A leucine, one residue from the end of the target chain, is the landmark of this site, and the starting nanobody reaches it from its framework, CDR2 and CDR3. The target is an RNA polymerase sigma-70 region 4 domain-containing protein from Methanobrevibacter sp. All structures and binding outcomes here come from computation, not from experiment.

Target sequence: MVSNIVKLAKIALADVDRAKVVALIDCINLTNQEKEIVIKTELEGLRLYDMADNLSLSLDSISHIKQSAMRKIGVYLTQKLQ

Starting nanobody: QVQLVESGGGVVQPGRSLRLSCAASGSLSSFKIIGWYRQAPGKQRELVASIFTEFGITNYADSVKGRFTISRDNSKNTMYLQMNSLKPEDTAVYYCYASRGLLPLIFGDSDGIYWGQGTQVTVSS

Here is the predicted structure of the unmutated complex.
Amino acid sequence: MVSNIVKLAKIALADVDRAKVVALIDCINLTNQEKEIVIKTELEGLRLYDMADNLSLSLDSISHIKQSAMRKIGVYLTQKLQ
Amino acid sequence: QVQLVESGGGVVQPGRSLRLSCAASGSLSSFKIIGWYRQAPGKQRELVASIFTEFGITNYADSVKGRFTISRDNSKNTMYLQMNSLKPEDTAVYYCYASRGLLPLIFGDSDGIYWGQGTQVTVSS
């Protein structure tokens, strides 16, 4: 079930201006692992399965980390829109 | 280029309602975000309400939540702002806007954002 916060993050990360997307990610207090997973999966098209293999983490761990990152991005966007 | 034309503004007493309209010359569904800003004399422009068109998510400023409703009619390429329980502090010029992306709004970049000319709303006894 995808929350409105996560939907907002997906809209922002899908912007064609990749420099602005990277700038957005850099403005948010994400861990290095969160940044890597967001960039690879949302910008570069890797699957969560590929990230689990690349990082030697379980799929559940990758999914949890990505959900945390997407919520952080969405909260940031909600605050900036006010 | 897309043109946005607001209408429906006017002078009303506190507690009354107004509905603003914004007609677009092009398809509103081609934009990622559509919505309304307002600017009162001597104040900065304030986001009032927005629709994120892909998912139909609405967003409102805290000052208008529960009183204002943003909507659109795709068949008429028109968006609306229903303003209920109007207060004197709602007095402002209201501008509709449409943006090709969320990030131009976030970073204050005018590229890809279109604005209407504005319509005056005055709430006064």

Residues are numbered sequentially along each chain, not by an antibody scheme. Every replacement is made in the nanobody, and each step is compared with the template, the best design up to that point.

## Step 1

Q: What does Glu54Asp do in CDR2?

A: Predicted affinity is essentially unchanged, and the starting design remains the template. Both acidic side chains only graze target Ile11, so shortening this one probably has little to disturb.

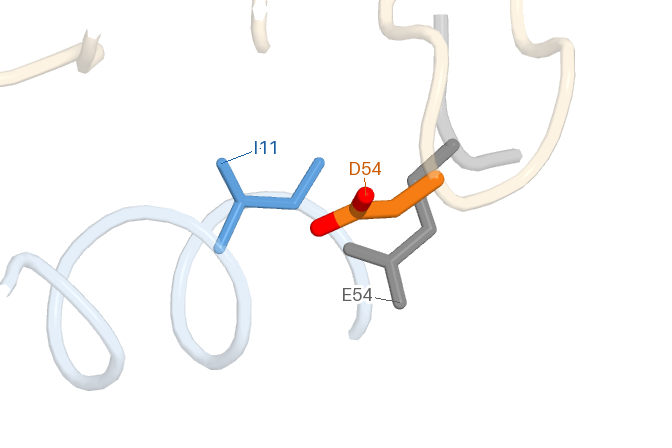
Glu54Asp beside target Ile11, with the old side chain in gray, the new one in orange and target residues in blue. Only one of the repeated predictions is pictured each time, with dashes for its possible hydrogen bonds; the text goes by what most predictions agree on, which may be fewer bonds.

## Step 2

Q: How does Asp109Asn in CDR3 fare?

A: It is expected to reduce affinity and is not kept. Asp109 lies against target Lys20 and forms a salt bridge with it, whereas the variant cannot be placed reliably on the target. Asparagine is similar in size but neutral, which suggests that the charge matters.

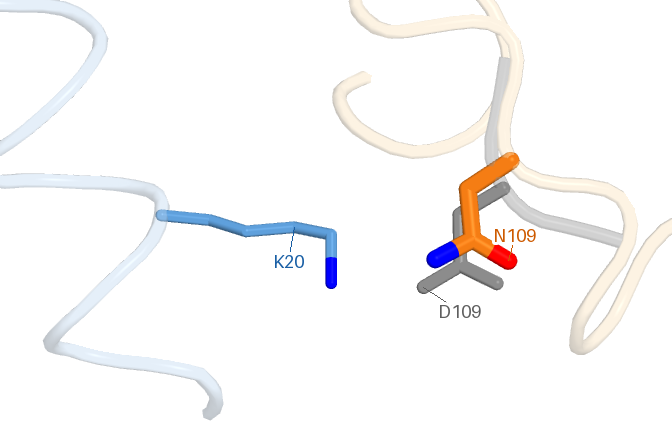
Asp109Asn with target Lys20.

## Step 3

Q: What follows from Leu102Pro/Leu103Asp/Ile106Val in CDR3?

A: Predicted affinity is far lower, so the template stays. Originally Leu102 meets target Leu8, Ala12, Leu77 and Leu81; Leu103 meets target Ala12, Asp15, Lys20 and Val21; and Ile106 meets target Leu77, Lys80 and Leu81. The variant has no dependable binding mode. Proline restricts the backbone, aspartate adds charge near target Asp15, and valine shortens a hydrophobic contact, and any of these could contribute.

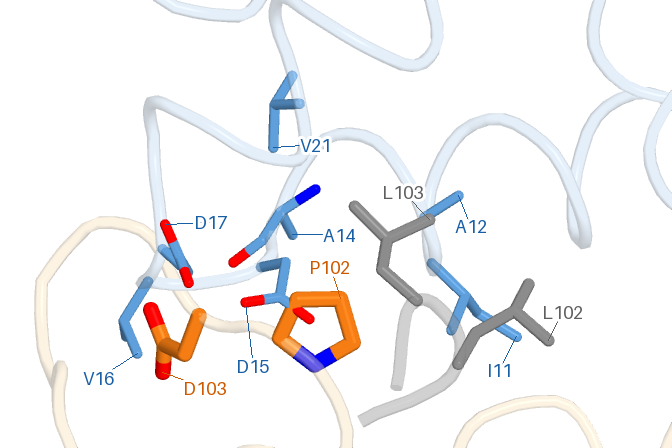
Leu102Pro/Leu103Asp laid onto the template's pose, near target Ile11, Ala12, Asp15 and Val21.

## Step 4

Q: What about Leu102Ser alone?

A: The predicted effect is strongly negative, and the replacement is dropped. Leu102 sits among target Leu8, Ala12, Leu77 and Leu81, while the serine variant finds no convincing position. A small polar side chain probably leaves this hydrophobic patch poorly covered.

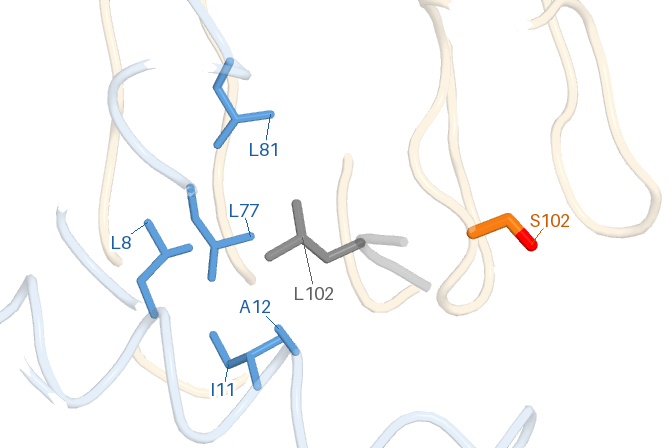
Leu102Ser laid onto the template's pose, among target Leu8, Ile11, Ala12, Leu77 and Leu81.

## Step 5

Q: How does Thr53Val/Phe55Leu/Leu102Ile, spanning CDR2 and CDR3, compare?

A: Predicted affinity is higher, and this becomes the template. Position 53 has no consistent target contact before or after. Leu55 keeps the phenylalanine's contacts with target Lys7 and Ile11 and adds Leu8. Ile102 holds on to target Ala12 and gains Ile11, but gives up Leu8, Leu77 and Leu81. Nanobody Ile33 now reaches target Leu81, and Glu54 settles against target Ile11. Aliphatic side chains seem to suit this hydrophobic surface, though no single replacement can take the credit.

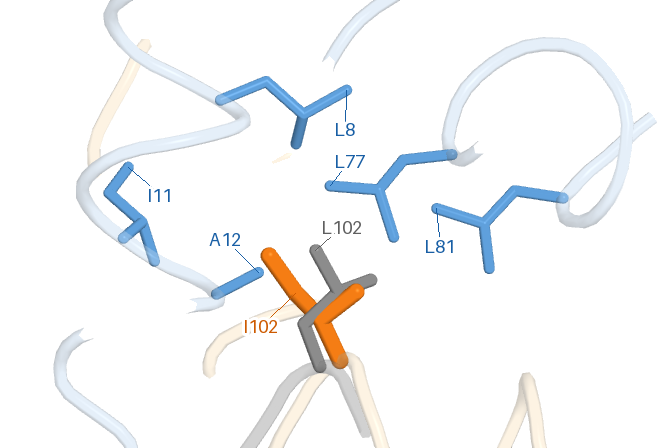
Leu102Ile with target Leu8, Ile11, Ala12, Leu77 and Leu81.

## Step 6

Q: What happens with Leu55Ile/Ile106Pro/Phe107Trp?

A: The set is expected to reduce affinity sharply and is discarded. In the template, Leu55 covers target Lys7, Leu8 and Ile11, Ile106 covers target Leu77, Lys80 and Leu81, and Phe107 covers target Lys20, Ala23 and Leu24. The variant's placement is uncertain. Proline may distort CDR3 or tryptophan may crowd the helix, but the effects cannot be separated.

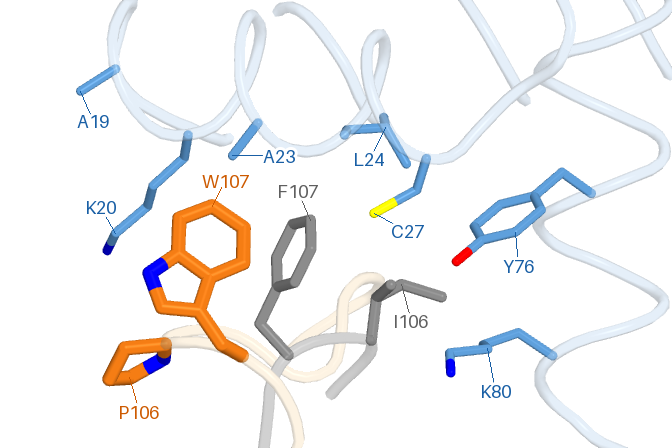
Phe107Trp/Ile106Pro near target Lys20, Ala23, Leu24, Cys27 and Lys80.

## Step 7

Q: What is the result of Leu55Val/Gly101Ser?

A: The predicted effect is positive, and both replacements enter the template. Val55 retains target Lys7 and Leu8 and trades Ile11 for Asn4, with which it also forms a backbone hydrogen bond. Ser101, like the glycine, only brushes target Asp15. Nanobody Phe52 gains target Thr78, while Ile102 loosens from target Ile11 and Ala12. The shorter valine may let CDR2 sit closer to the first helix, although the serine could also contribute.

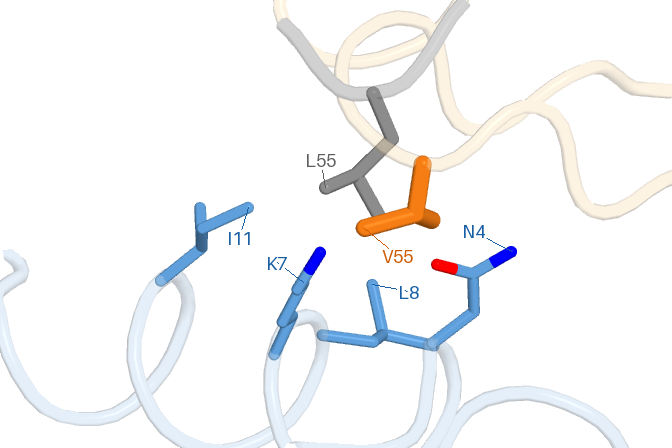
Leu55Val with target Asn4, Lys7, Leu8 and Ile11.

## Step 8

Q: How does Ile33Val/Glu54Ile/Ile106Asp, with a change in each CDR, fare?

A: Predicted affinity is much lower, and the template is unchanged. Position 33 goes from skimming target Leu81 to touching Gln82, and position 54 stays on target Ile11. Asp106 keeps none of the isoleucine's contacts with target Leu77, Lys80 and Leu81. The nanobody shifts, and its Leu47 and Phe52 leave target Leu81 as Tyr37 and Tyr97 move in. A short, charged side chain facing two leucines is a plausible cause, though it is not tested alone.

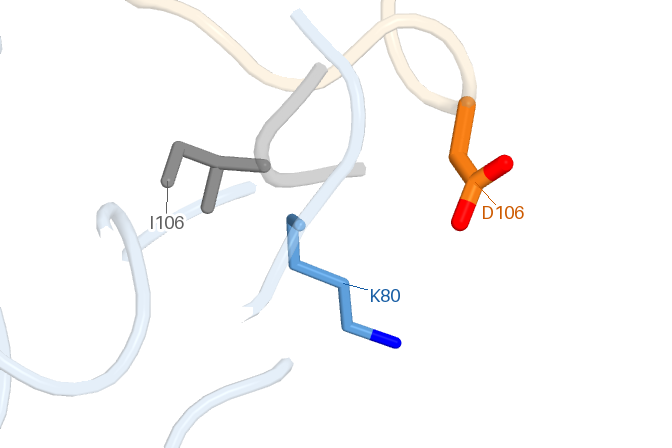
Ile106Asp near target Lys80, with the template laid onto the new pose.

## Step 9

Q: What does Val55Ala/Leu103Tyr do?

A: It is expected to reduce affinity and is not carried forward. Tyr103 keeps the leucine's contacts with target Asp15, Lys20 and Val21, adds Ala12 and Leu24, and hydrogen-bonds to the Ala12 backbone. Ala55, however, loses valine's hold on target Asn4, Lys7 and Leu8, including the hydrogen bond, and just grazes Ile11. The salt bridge from nanobody Asp109 to target Lys20 also disappears. These losses may outweigh whatever the tyrosine offers.

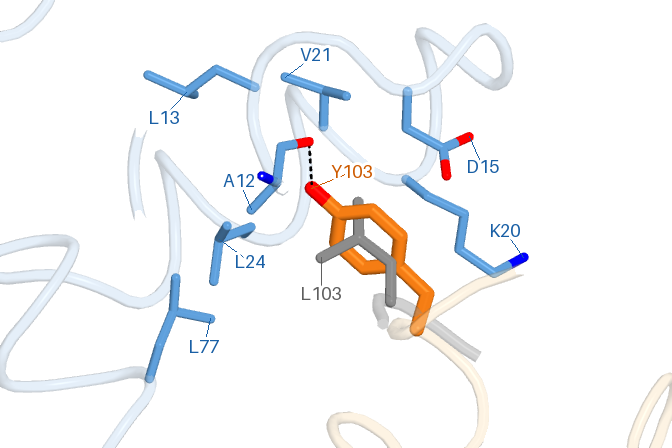
Leu103Tyr with target Ala12, Asp15, Lys20, Val21 and Leu24.

## Step 10

Q: What does Asn59Ile do in CDR2?

A: It is expected to enhance affinity and joins the template. Asn59 touches only target Thr78, whereas Ile59 also reaches Leu81 and Gln82. The branched hydrocarbon probably covers the end of the last helix better than a polar amide can. Because it is made alone, this replacement earns the credit.

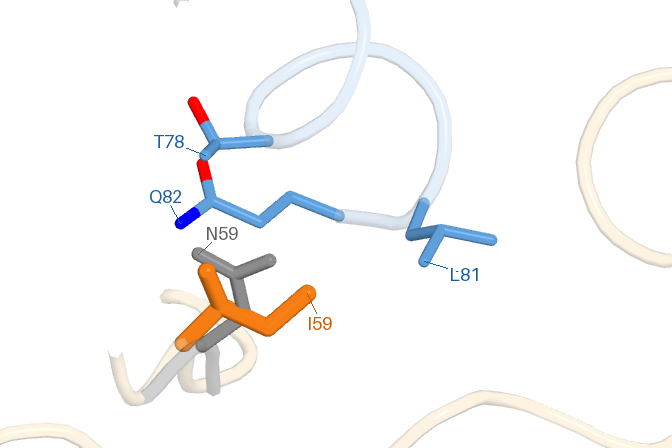
Asn59Ile with target Thr78, Leu81 and Gln82.

## Step 11

Q: How does Glu54Thr/Ile57Tyr/Ile102Asn compare?

A: The predicted effect is strongly negative, so the template stands. Thr54 stays on target Ile11. Tyr57 keeps the isoleucine's contacts with target Asn4 and Ile5 but exchanges Leu8 for Thr78. Asn102 rests on target Ala12, where Ile102 lightly touches Leu8, Ile11 and Leu77. Nanobody Val55 also loses its hydrogen bond to target Asn4. A polar residue at 102 may be costly, as in step 4, and the bulky tyrosine may displace CDR2.

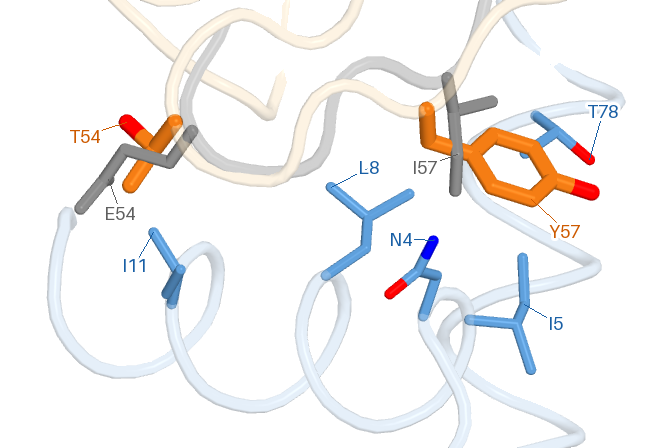
Ile57Tyr/Glu54Thr with target Asn4, Ile5, Leu8, Ile11 and Thr78.

## Step 12

Q: What comes of Val55Phe/Ile106Trp?

A: Predicted affinity is far lower, and the pair is rejected. Val55 fits against target Asn4, Lys7 and Leu8, and Ile106 against target Leu77, Lys80 and Leu81, but the aromatic variant has no reliable placement. The starting design accommodates Phe55, so suspicion falls more on the large tryptophan, although the surroundings of position 55 have changed since then.

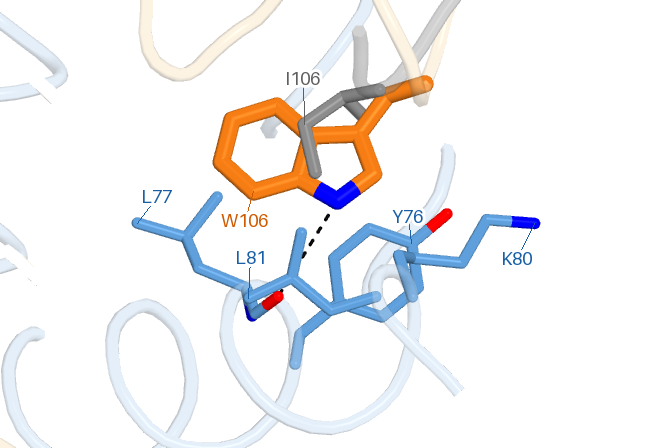
Ile106Trp near target Tyr76, Leu77, Lys80 and Leu81.

## Step 13

Q: What is the effect of Ile102Phe/Asp109Glu?

A: The pair is expected to reduce affinity greatly and is left behind. Phe102 makes fuller contact than the isoleucine, meeting target Leu8, Ile11, Ala12 and Asp15, with a backbone hydrogen bond to Asp15. Yet neighboring Leu103 loses target Asp15 and Val21, and Glu109 only skims target Lys20, without aspartate's salt bridge. The ring may push CDR3 out of position, or the longer acid may misplace its charge.

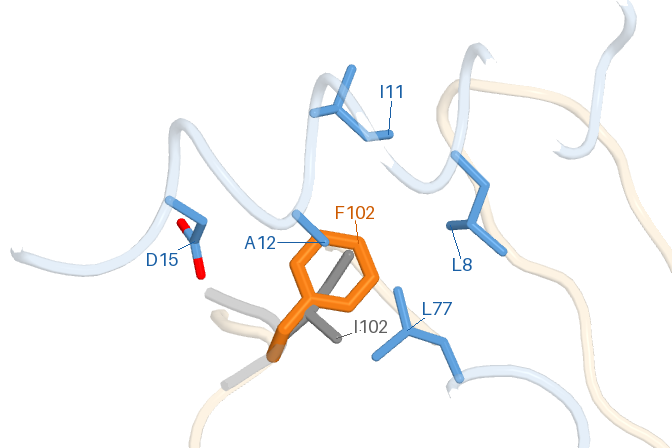
Ile102Phe with target Leu8, Ile11, Ala12, Asp15 and Leu77.

## Step 14

Q: How does Phe52Asn/Val55Thr fare in CDR2?

A: Predicted affinity is much lower, and neither replacement is kept. Phe52 spans target Leu8, Thr78 and Leu81, linking the first and last helices, while Val55 lies along target Asn4, Lys7 and Leu8. The variant has no well-defined binding mode. Both replacements bring polar groups to a largely hydrophobic face, which probably explains the loss.

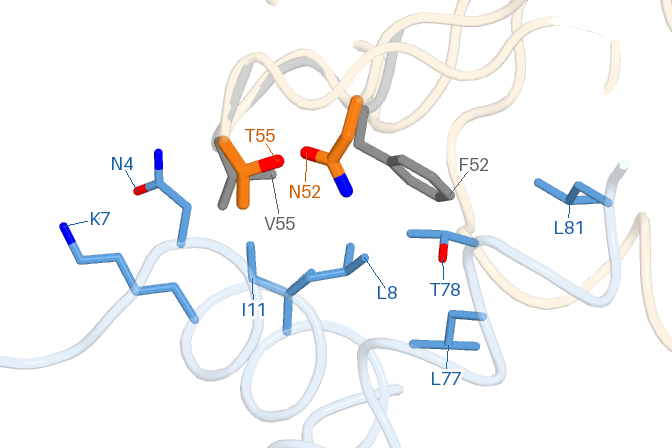
Phe52Asn/Val55Thr laid onto the template's pose, near target Asn4, Lys7, Leu8, Thr78 and Leu81.

## Step 15

Q: What does Pro104Ala do in CDR3?

A: Predicted affinity is higher, and the variant becomes the template. Proline and alanine both make only glancing contact with target Lys20, so the gain appears indirect. On either side, nanobody Leu103 gains target Leu24 and nanobody Leu105 gains target Leu81. Removing the proline ring may free the loop to seat these neighbors better.

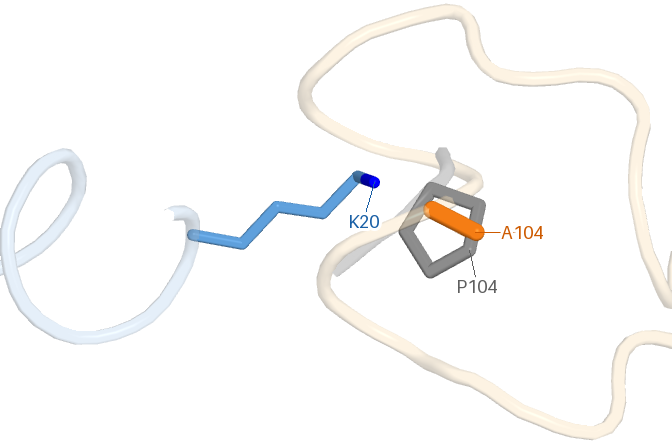
Pro104Ala beside target Lys20.

## Step 16

Q: What follows from Ile57Glu in CDR2?

A: The predicted effect is negative, and Ile57 stays. The isoleucine rests on target Asn4, Ile5 and Leu8, whereas glutamate only grazes Asn4. Nanobody Val55 also slips from target Asn4 and Leu8, and Ile59 from target Gln82. A carboxylate probably suits this hydrophobic spot poorly and loosens the surrounding loop.

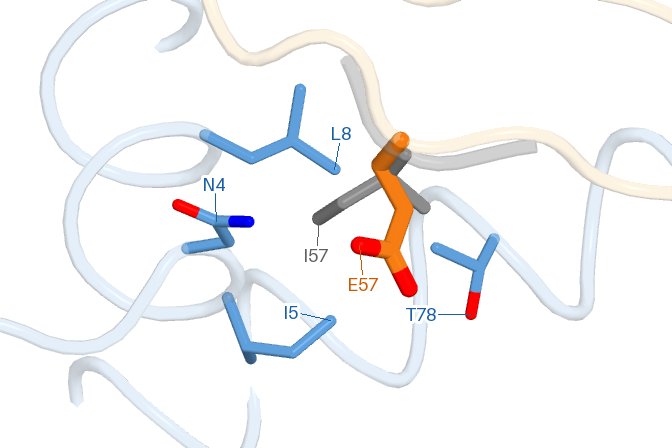
Ile57Glu with target Asn4, Ile5, Leu8 and Thr78.

## Step 17

Q: What is the result of Ile59Val/Leu105Phe/Ile106Glu?

A: The set is expected to reduce affinity and is not adopted. Val59 keeps target Thr78 and Leu81 but loses Gln82, and Phe105 lacks the leucine's contact with target Leu81. Glu106 forms a salt bridge with target Lys80 and a hydrogen bond with Tyr76, but gives up Leu77 and Leu81. The new polar bonds apparently do not make up for the hydrophobic contacts lost across the three positions.

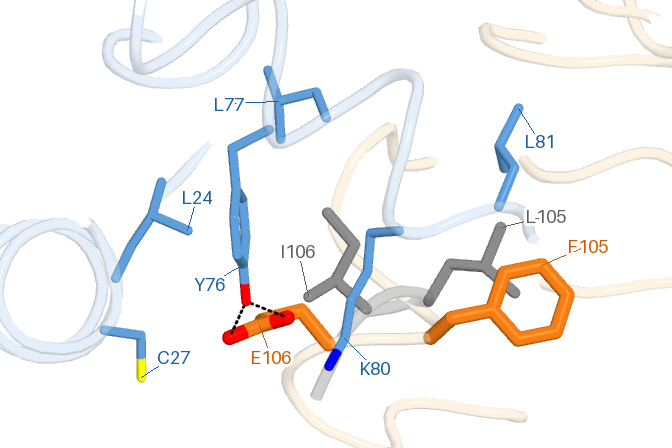
Ile106Glu/Leu105Phe near target Tyr76, Leu77, Lys80 and Leu81.

## The resulting design

The best design is the template from step 15, carrying Thr53Val/Phe55Val/Asn59Ile/Gly101Ser/Leu102Ile/Pro104Ala. Its predicted affinity is far higher than that of the starting nanobody, and its interface is modelled with confidence.

Final nanobody: QVQLVESGGGVVQPGRSLRLSCAASGSLSSFKIIGWYRQAPGKQRELVASIFVEVGITIYADSVKGRFTISRDNSKNTMYLQMNSLKPEDTAVYYCYASRSILALIFGDSDGIYWGQGTQVTVSS

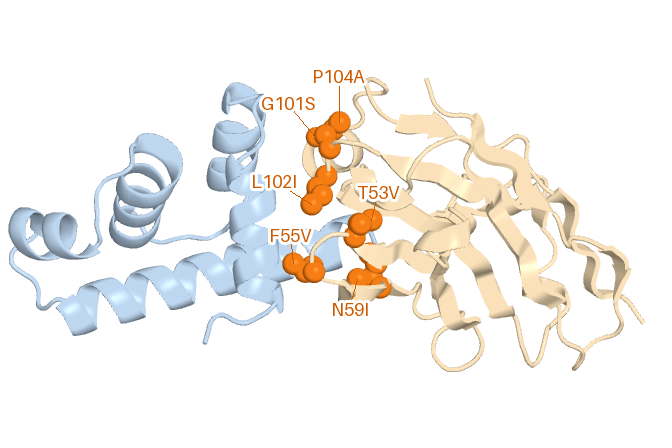
The whole final complex, with the target in pale blue, the nanobody in pale orange and the side chains that differ from the start as orange spheres.

## What the predictions favor

The predictions favor a mostly hydrophobic binding surface centered on target Leu81, which nanobody Leu47, Phe52, Ile59, Leu105 and Ile106 surround. Along the target's first helix, they favor compact aliphatic residues, Val55 and Ile57, against Asn4, Ile5, Lys7 and Leu8, with the Phe52 ring also reaching Leu8. Nanobody Leu103 and Phe107 together cover the target stretch from Lys20 to Cys27, and alanine is preferred to proline at 104. Position 102 does best with leucine or isoleucine, even though Ile102 makes little direct contact in the later templates.

The favored polar contacts are specific: nanobody Asp109 forms a salt bridge with target Lys20, and in the final model Ser101 hydrogen-bonds to target Asp15.

The clearest things to avoid, each tested alone, are serine at 102, glutamate at 57 and neutral asparagine at 109. Polar residues at 52 and 55, phenylalanine at 102 and every replacement of Ile106 also accompany lower predicted affinity, but only in combinations, so those warnings are less certain.